# Editing a minibinder against an ester cyclase

The target is an ester cyclase from Actinomycetes.

Target sequence: MTDDHAVEQANAEITRRWFTGGWTTDPDMADDVFSPQFRTNGLLVGVRGPLETVRRRLAAFPDLETEIEDLISAADKVVVRVRWTGTQTGDYSGVPAGGKRVEVRVMSIWRFAEGKVVDNWTIQDQFSLLQQTGYLSQDLTTAQGRRYAAAD

Starting binder: SDDDDDDIEKELEELYEEYGDSDPEKTVSKFFEKFGGPEARDVLEKAAKKNPDLRILLIVADNYLA

Backbone model:
Amino acid sequence: MTDDHAVEQANAEITRRWFTGGWTTDPDMADDVFSPQFRTNGLLVGVRGPLETVRRRLAAFPDLETEIEDLISAADKVVVRVRWTGTQTGDYSGVPAGGKRVEVRVMSIWRFAEGKVVDNWTIQDQFSLLQQTGYLSQDLTTAQGRRYAAAD
Amino acid sequence: SDDDDDDIEKELEELYEEYGDSDPEKTVSKFFEKFGGPEARDVLEKAAKKNPDLRILLIVADNYLA
């Protein structure tokens, strides 16, 4: 009973450390946080996967900021609601830099085993990201509907 | 950078031809199951630069890796 709360608190602390940028100053942090068998959305990526993901994001958005909006630790899982922001000055996922500022929301469920993250199920608002970067035309969104309605 | 990268890129293009028009998520999933890791993502990025039709796969992969 009390050991269960300690594990939940430890998992939450690991999660906060990662999402608040501990990986930027500690090159070994990914090895301590993630399992070598780590999967994200079912993809086997190991320890290097999450490190490469945040590195790519920082390279494209050098002013990257990340905020945990909510964190729930229960049993072997931590659920986070995260918001990240940045100005795109580098190419990202094949999308050329347009200098646009973005604000992106992510929800993730981390499953822990033996003090390490073994699974991540995550959903990023990729459609909104692609709109904010300018890659997707506003003609494909409700923003066009708003412009049309205003003209009435 | 060697013959292994060329073989991996050919496999990606074969998967894309099989699944990619109708299911880019399946293409990415199968590709990473076979090759995994950051090296597979590097090959995908390189291929997408050569062939714009593959860019959707890089977008899907990076969303899944988020």
């Amino acid at each position: 009973m009390t050991d269960d709360h300690a594990v939940e608190q430890a998992n939450a602390e690991i999660t906060r450390r990662w999402f608040t940028g501990g990986w930027t100053t500690d090159p070994d942090m990914a090895d301590d946080v993630f399992s070598p068998q780590f999967r994200t959305n079912g993809l086997l990526v190991g320890v290097r996967g999450p490190l490469e993901t945040v590195r790519r994001r920082l390279a494209a958005f050098p002013d990257l900021e990340t905020e945990i909006e909510d964190l729930i630790s229960a049993a072997d899982k931590v659920v986070v609601r995260v918001r990240w922001t940045g100005t795109q000055t580098g190419d990202y996922s094949g999308v050329p830099a347009g200098g646009k500022r973005v604000e992106v929301r992510v929800m993730s469920i981390w499953r822990f085993a033996e003090g390490k993250v073994v699974d991540n199920w995550t959903i990023q608002d990729q459609f909104s990201l692609l709109q904010q970067t300018g890659y997707l035309s506003q003609d494909l969104t409700t923003a066009q509907g708003r412009r049309y309605a205003a003209a009435d | 950078s060697d013959d292994d990268d060329d073989d991996i890129e050919k496999e990606l293009e074969e998967l894309y031809e099989e699944y990619g028009d109708s299911d880019p998520e399946k293409t990415v999933s199968k590709f990473f199951e076979k090759f995994g890791g950051p090296e597979a993502r590097d090959v995908l990025e390189k291929a997408a630069k050569k062939n714009p039709d593959l860019r959707i796969l890089l977008i899907v992969a990076d969303n899944y890796l988020a």

All structures here are predicted, and every outcome is computed from them rather than measured.

## Ser29 to Arg, Arg55 to Lys

Q: What follows from these edits in binder helices 2 and 4?

A: Predicted affinity is about unchanged, so the parent sequence stays. Unlike serine, Arg29 hydrogen-bonds to the backbone of target Asn41. Lys55 keeps arginine's packing against target Gly94 and Tyr135 and bonds to the Gly94 backbone. Extra hydrogen bonds need not improve a design.

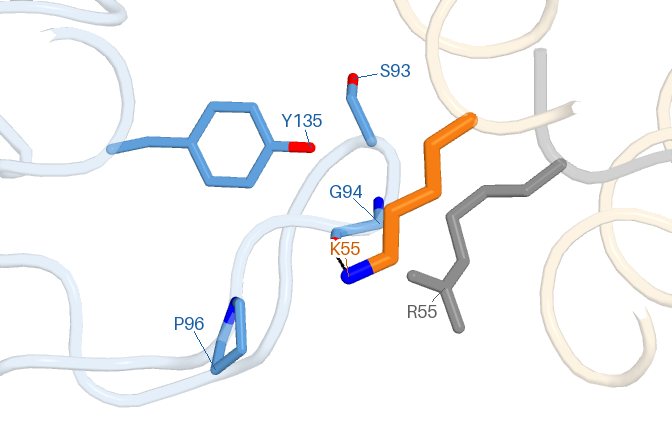
Arg55 to Lys, old side chain gray and new orange, with target Ser93, Gly94 and Tyr135 in blue. Only one of the repeated predictions is pictured each time, with dashes for its possible hydrogen bonds; the text goes by what most predictions agree on, which may be fewer bonds.

## Phe32 to Tyr, Leu58 to Met

Q: How do a hydroxyl in helix 2 and a flexible chain in helix 4 fare?

A: The variant ranks lower and is dropped. Residue 32 still rests on target Leu43, while Met58 extends leucine's contact with target Ser93 to Gly94. These contacts do not explain the decline.

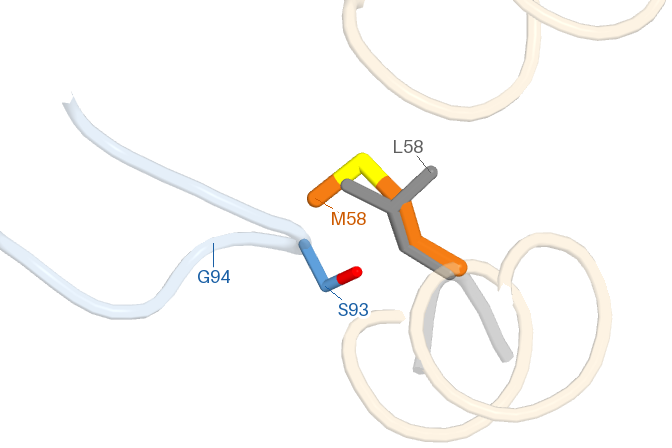
Leu58 to Met beside target Ser93 and Gly94.

## Phe32 to Tyr, Gly37 to Leu, Leu58 to Arg, Tyr64 to Glu

Q: What happens when helices 2, 3 and 4 change together?

A: The modelled interface deteriorates sharply, and the edits are discarded. The parent residues touch target Leu43, Leu44, Val45 and Ser93, but the variant cannot be placed reliably. Added bulk or charge may be responsible.

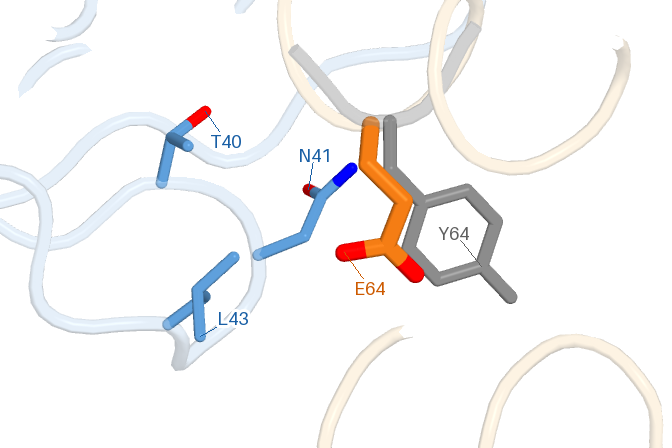
Tyr64 to Glu near target Thr40, Asn41 and Leu43.

## Ser29 to Arg, Gly36 to Arg, Leu58 to Asn, Ala66 to Gly

Q: What comes of editing both helices and loops?

A: Predicted affinity decreases, so the parent sequence stands. Arg29 grazes target Leu43, Arg36 packs against target Leu44, and Asn58 still meets target Ser93. Gly66 trades packing against target Gln124 for a backbone bond to Arg57. The binder shifts and loses backbone bonds to target Thr40 and Thr53, which may outweigh its gains.

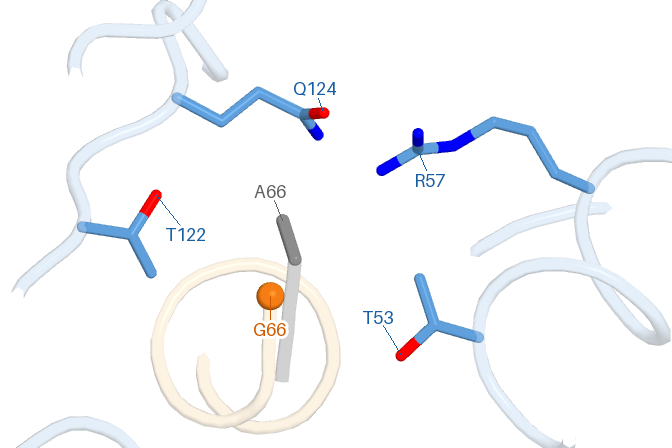
Ala66 to Gly near target Thr53, Arg57 and Gln124.

## Leu58 to Arg, Asn63 to Arg

Q: How does helix 4 fare with these arginines?

A: By the model, binding is far less likely, and neither edit is kept. Leu58 and Asn63 lie against target Ser93 and Gln126, whereas the variant has no dependable placement. Long, positive side chains may suit this arginine-bearing site poorly.

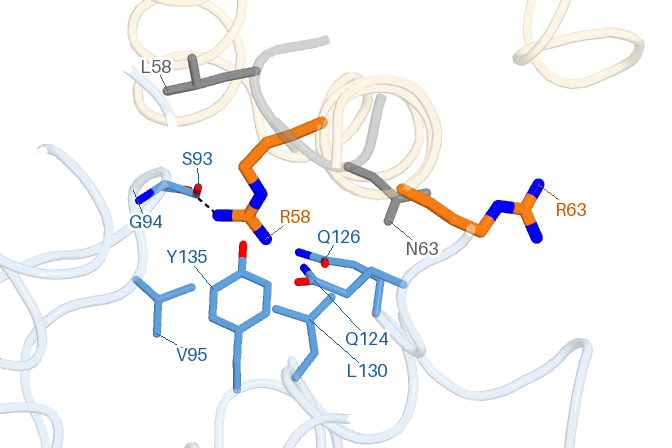
Leu58 to Arg and Asn63 to Arg near target Ser93 and Gln126.

## Phe32 to Trp, Arg41 to Asn

Q: What do a larger ring in helix 2 and a shorter side chain in helix 3 do?

A: This variant ranks far lower and is set aside. Trp32 still contacts target Leu43, but Asn41 largely loses arginine's packing against target Arg56. The binder moves, and its Asp62 leaves target Ser93 for Tyr92 and Gln124. That rearrangement may cost more than relieving charge repulsion gains.

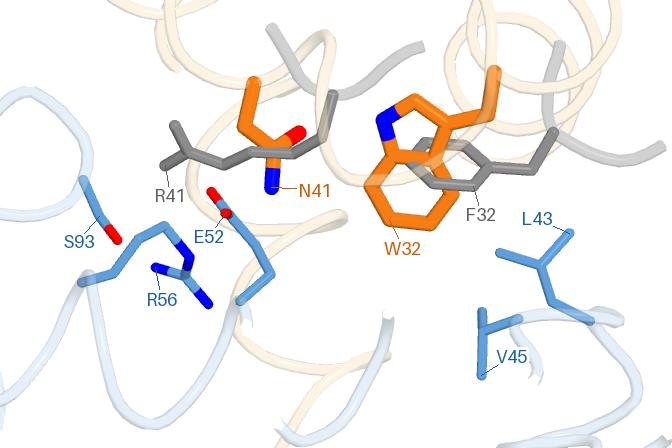
Phe32 to Trp and Arg41 to Asn near target Leu43, Glu52 and Arg56.

## Ser29 to His, Gly37 to Ala, Pro38 to His, Arg55 to Lys

Q: How does this combination across helices 2, 3 and 4 compare?

A: The modelled interface improves, and this becomes the parent sequence. His29 gains packing against target Leu43. His38 keeps proline's contact with target Arg48 and adds hydrogen bonds, impossible for proline's side chain, to Glu52 and the Val45 backbone. Ala37 still only brushes the target, and Lys55 bonds to the backbone of target Gly94. The histidines plausibly help, though no edit is isolated.

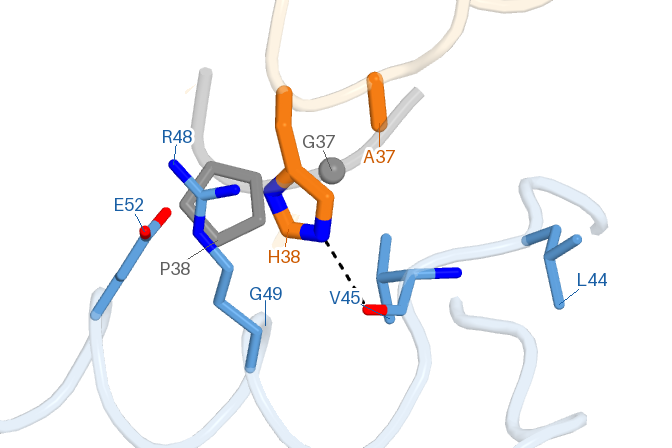
Pro38 to His and Gly37 to Ala near target Val45, Arg48 and Glu52.

## Tyr64 to Leu, Ala66 to Ser

Q: What is the effect of these edits at the binder's C-terminal end?

A: Predicted affinity increases, and both are carried forward. Leu64 packs against target Asn41 and Leu43 as tyrosine does, and its backbone gains a bond to Thr40. Ser66, like alanine, makes only glancing contacts. The smaller leucine may let the backbone settle better, although serine could contribute.

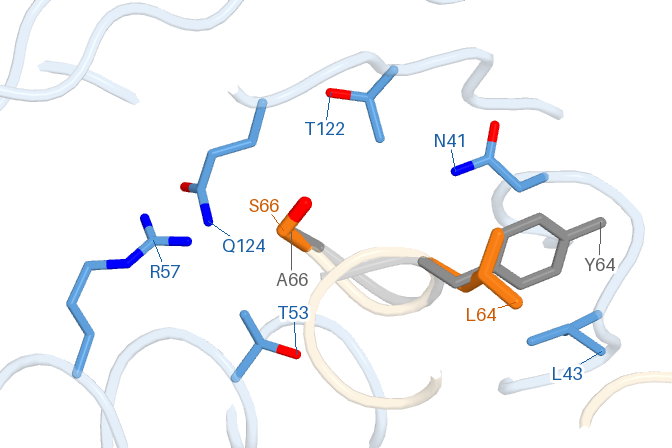
Tyr64 to Leu and Ala66 to Ser near target Asn41, Leu43 and Gln124.

## Arg41 to Glu, Asn63 to Leu

Q: What follows a charge reversal in helix 3 and a nonpolar swap in helix 4?

A: Predicted affinity decreases steeply, so both are dropped. Glu41 replaces a like-charge pairing with a salt bridge to target Arg56, but sits near the target's negative Glu52. Leu63 still meets target Gln126, while binder Asp62 loses its bond to target Ser93. Either edit could be responsible.

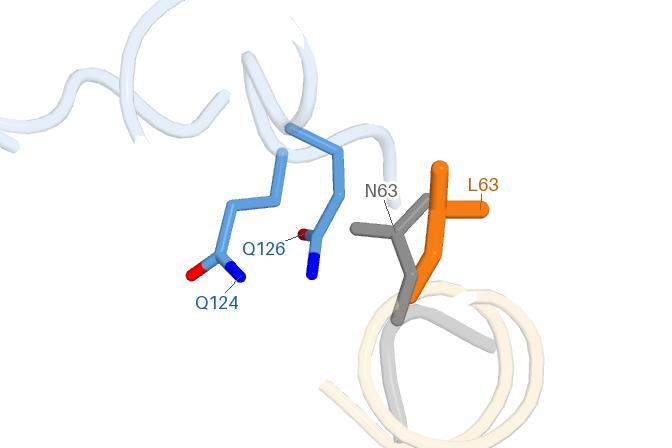
Asn63 to Leu beside target Gln124 and Gln126.

## Asp21 to Val, Ile59 to Leu

Q: Do these edits in helices 1 and 4 matter?

A: The variant ranks about level and is not adopted. Val21 loses a faint contact with target Arg147. Leu59 keeps target Leu130, exchanging packing against Gln126 and Tyr135 for Ser93 and a backbone bond to Gln126, apparently an even trade.

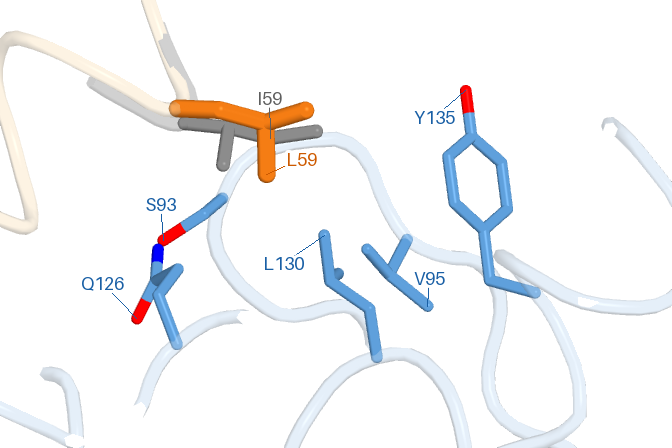
Ile59 to Leu among target Ser93, Gln126, Leu130 and Tyr135.

## Tyr16 to Leu, Glu33 to Ser

Q: How do smaller side chains in helices 1 and 2 fare?

A: Predicted affinity holds steady, and the parent sequence remains. Residue 16 has no lasting target contact either way, and residue 33 moves its light touch from target Gly42 to Leu43. Bonds to target Glu52 and Thr40 disappear elsewhere without evident cost.

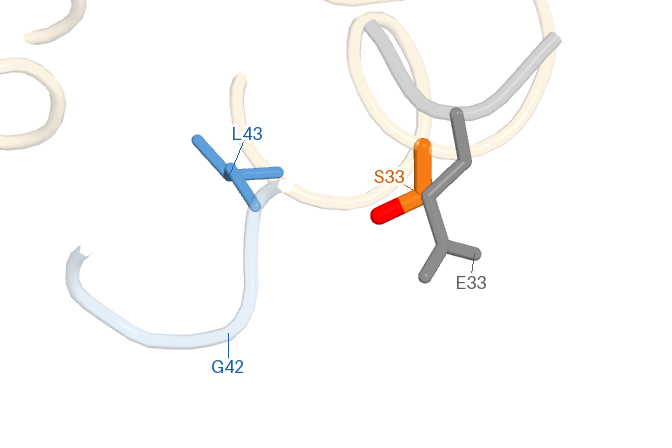
Glu33 to Ser near target Gly42 and Leu43.

## Ala37 to Val, Leu64 to Ile, Leu65 to Ile, Ser66 to Ala

Q: What do these nonpolar replacements in helix 3 and the C-terminal end change?

A: The ranking hardly moves, so none is kept. Val37 and Ile65 gain packing against target Val45, and the Ala66 backbone bonds to target Thr40 and Asn120. Ile64 loses packing against target Asn41 and Leu43 and its Thr40 bond, perhaps cancelling those gains.

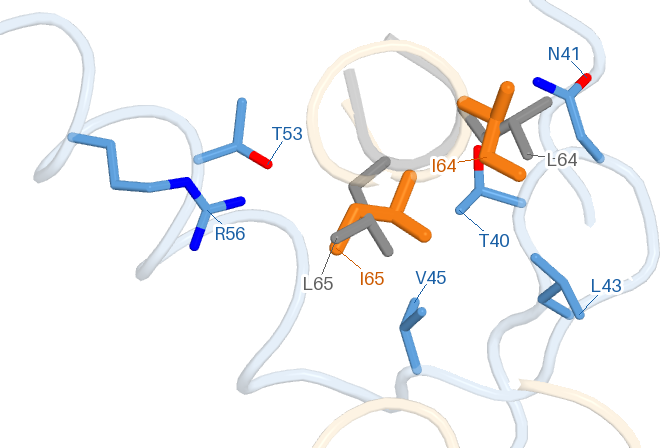
Leu64 to Ile and Leu65 to Ile near target Asn41, Leu43, Val45 and Thr53.

## Ile59 to Trp, Asp62 to Glu

Q: How does helix 4 respond to larger side chains?

A: Binding is about equally likely, by the model, and the parent sequence stays. Trp59 retains target Leu130 and Tyr135 and bonds to the Ser93 backbone. Glu62 preserves the salt bridge to target Arg56 and the Ser93 bond while reaching Tyr92. There seems to be room for both.

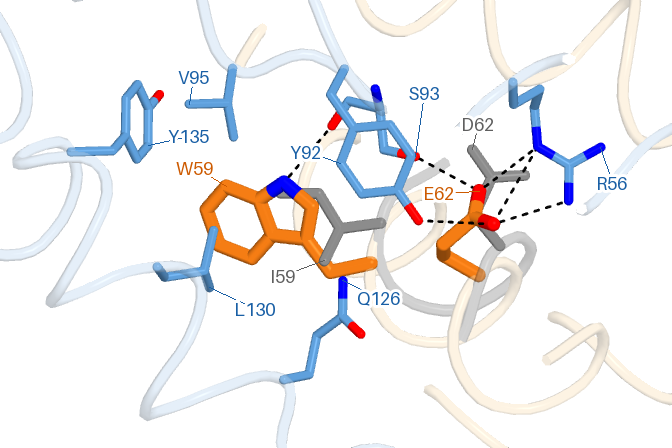
Ile59 to Trp and Asp62 to Glu near target Arg56, Tyr92, Ser93 and Leu130.

## His29 to Lys, Ser66 to Ala

Q: What results from editing helix 2 and the terminal residue?

A: The modelled interface is comparable, and neither edit is retained. Lys29 lies against target Leu43 as histidine does, presumably through its hydrocarbon stem. Ala66 firms up a light contact with target Gln124.

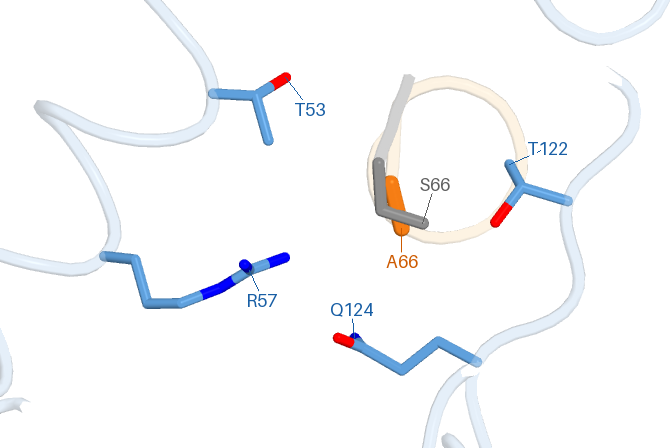
Ser66 to Ala near target Thr122 and Gln124.

## Glu33 to Ala, Asn63 to Ala

Q: What happens when polar side chains in helices 2 and 4 are trimmed?

A: Predicted affinity is much the same, leaving the parent sequence in place. Ala33 loses a marginal contact with target Gly42, and Ala63 still meets target Gln126. Neither polar group appears essential.

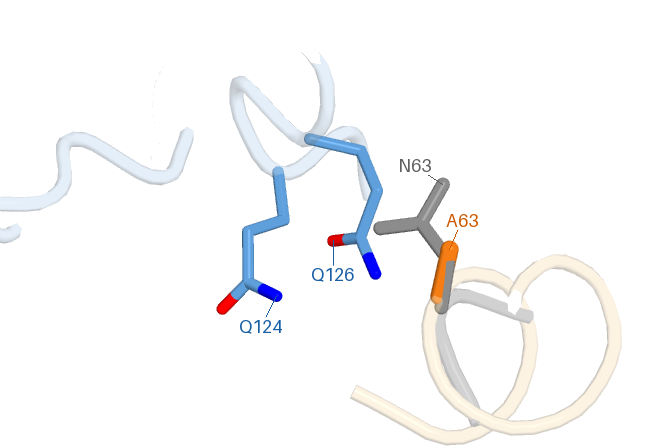
Asn63 to Ala beside target Gln124 and Gln126.

## Thr27 to Ala, Asn63 to Gln

Q: How do an alanine in helix 2 and a longer amide in helix 4 compare?

A: The variant ranks higher and becomes the parent sequence. Residue 27 makes no stable target contact, and Gln63 keeps asparagine's contact with target Gln126. Elsewhere, binder His29 and Leu65 gain packing against target Gly42 and Leu43, respectively, and the Ile59 backbone bonds to target Gln126. Both new residues favor helices, so the benefit may be indirect.

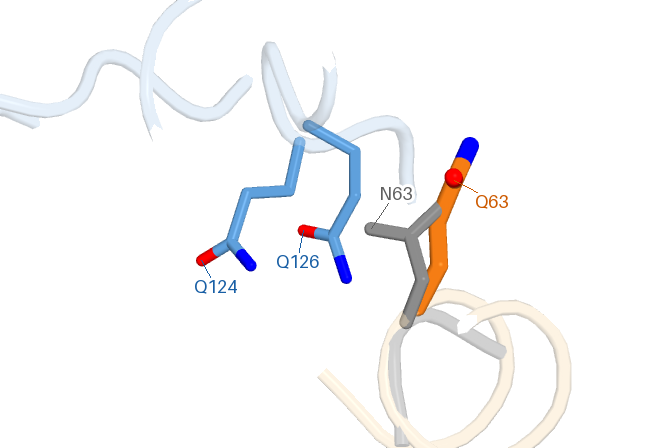
Asn63 to Gln beside target Gln124 and Gln126.

## His38 to Lys, Ile59 to Met, Gln63 to Lys, Ser66 to Asn

Q: What comes of these edits in helices 3 and 4 and the tail?

A: The ranking is about unchanged, and the edits are left behind. Lys38 loses histidine's hydrogen bonds, Met59 trades target Gln126 and Leu130 for Tyr135, and Lys63 only skims the target. Asn66 adds bonds to target Thr40, Arg57 and Asn120, possibly compensating.

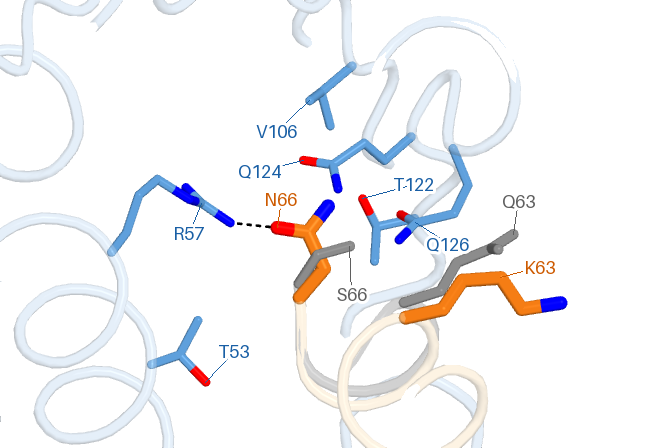
Ser66 to Asn and Gln63 to Lys near target Arg57, Gln124 and Gln126.

## What this target wants from a binder

The best design ranks far above the start and has a confidently predicted interface. It carries Thr27 to Ala, Ser29 to His, Gly37 to Ala, Pro38 to His, Arg55 to Lys, Asn63 to Gln, Tyr64 to Leu and Ala66 to Ser.

Final binder: SDDDDDDIEKELEELYEEYGDSDPEKAVHKFFEKFGAHEARDVLEKAAKKNPDLKILLIVADQLLS

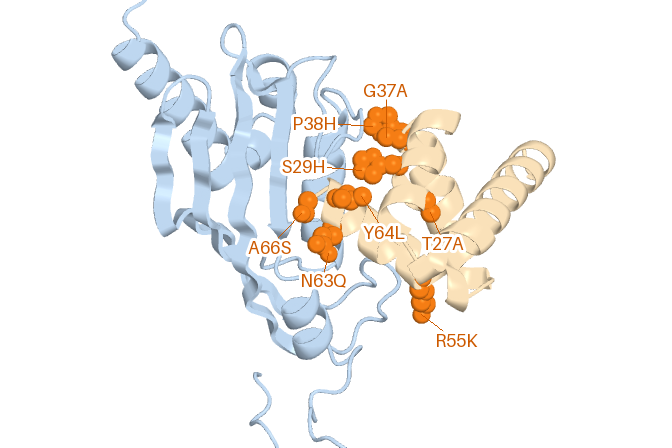
The final complex, with target pale blue, binder pale orange and side chains changed from the start as orange spheres.

In binder helix 4, the predictions favor Leu58 against target Ser93, a hydrophobic residue 59 near target Leu130, an acidic residue 62 paired with target Arg56, and Gln63 against target Gln126. Binder Leu64 and Leu65 cover target Leu43 while their backbones bond to Thr40, Asn41 and Thr53.

In helices 2 and 3, they favor His29 and Phe32 on target Leu43, a small nonpolar residue 37 by target Val45, and His38 near target Arg48 and Glu52, although variants with lysine replacing either histidine hold level.

The predictions disfavor variants that replace binder Phe32, Arg41 or Leu58, even when a new salt bridge forms. Glu64, Leu37, Arg63 and Leu63 in the binder also appear only in much lower-ranking variants. Each of these edits comes with others, so the cautions apply most firmly to the combinations tried.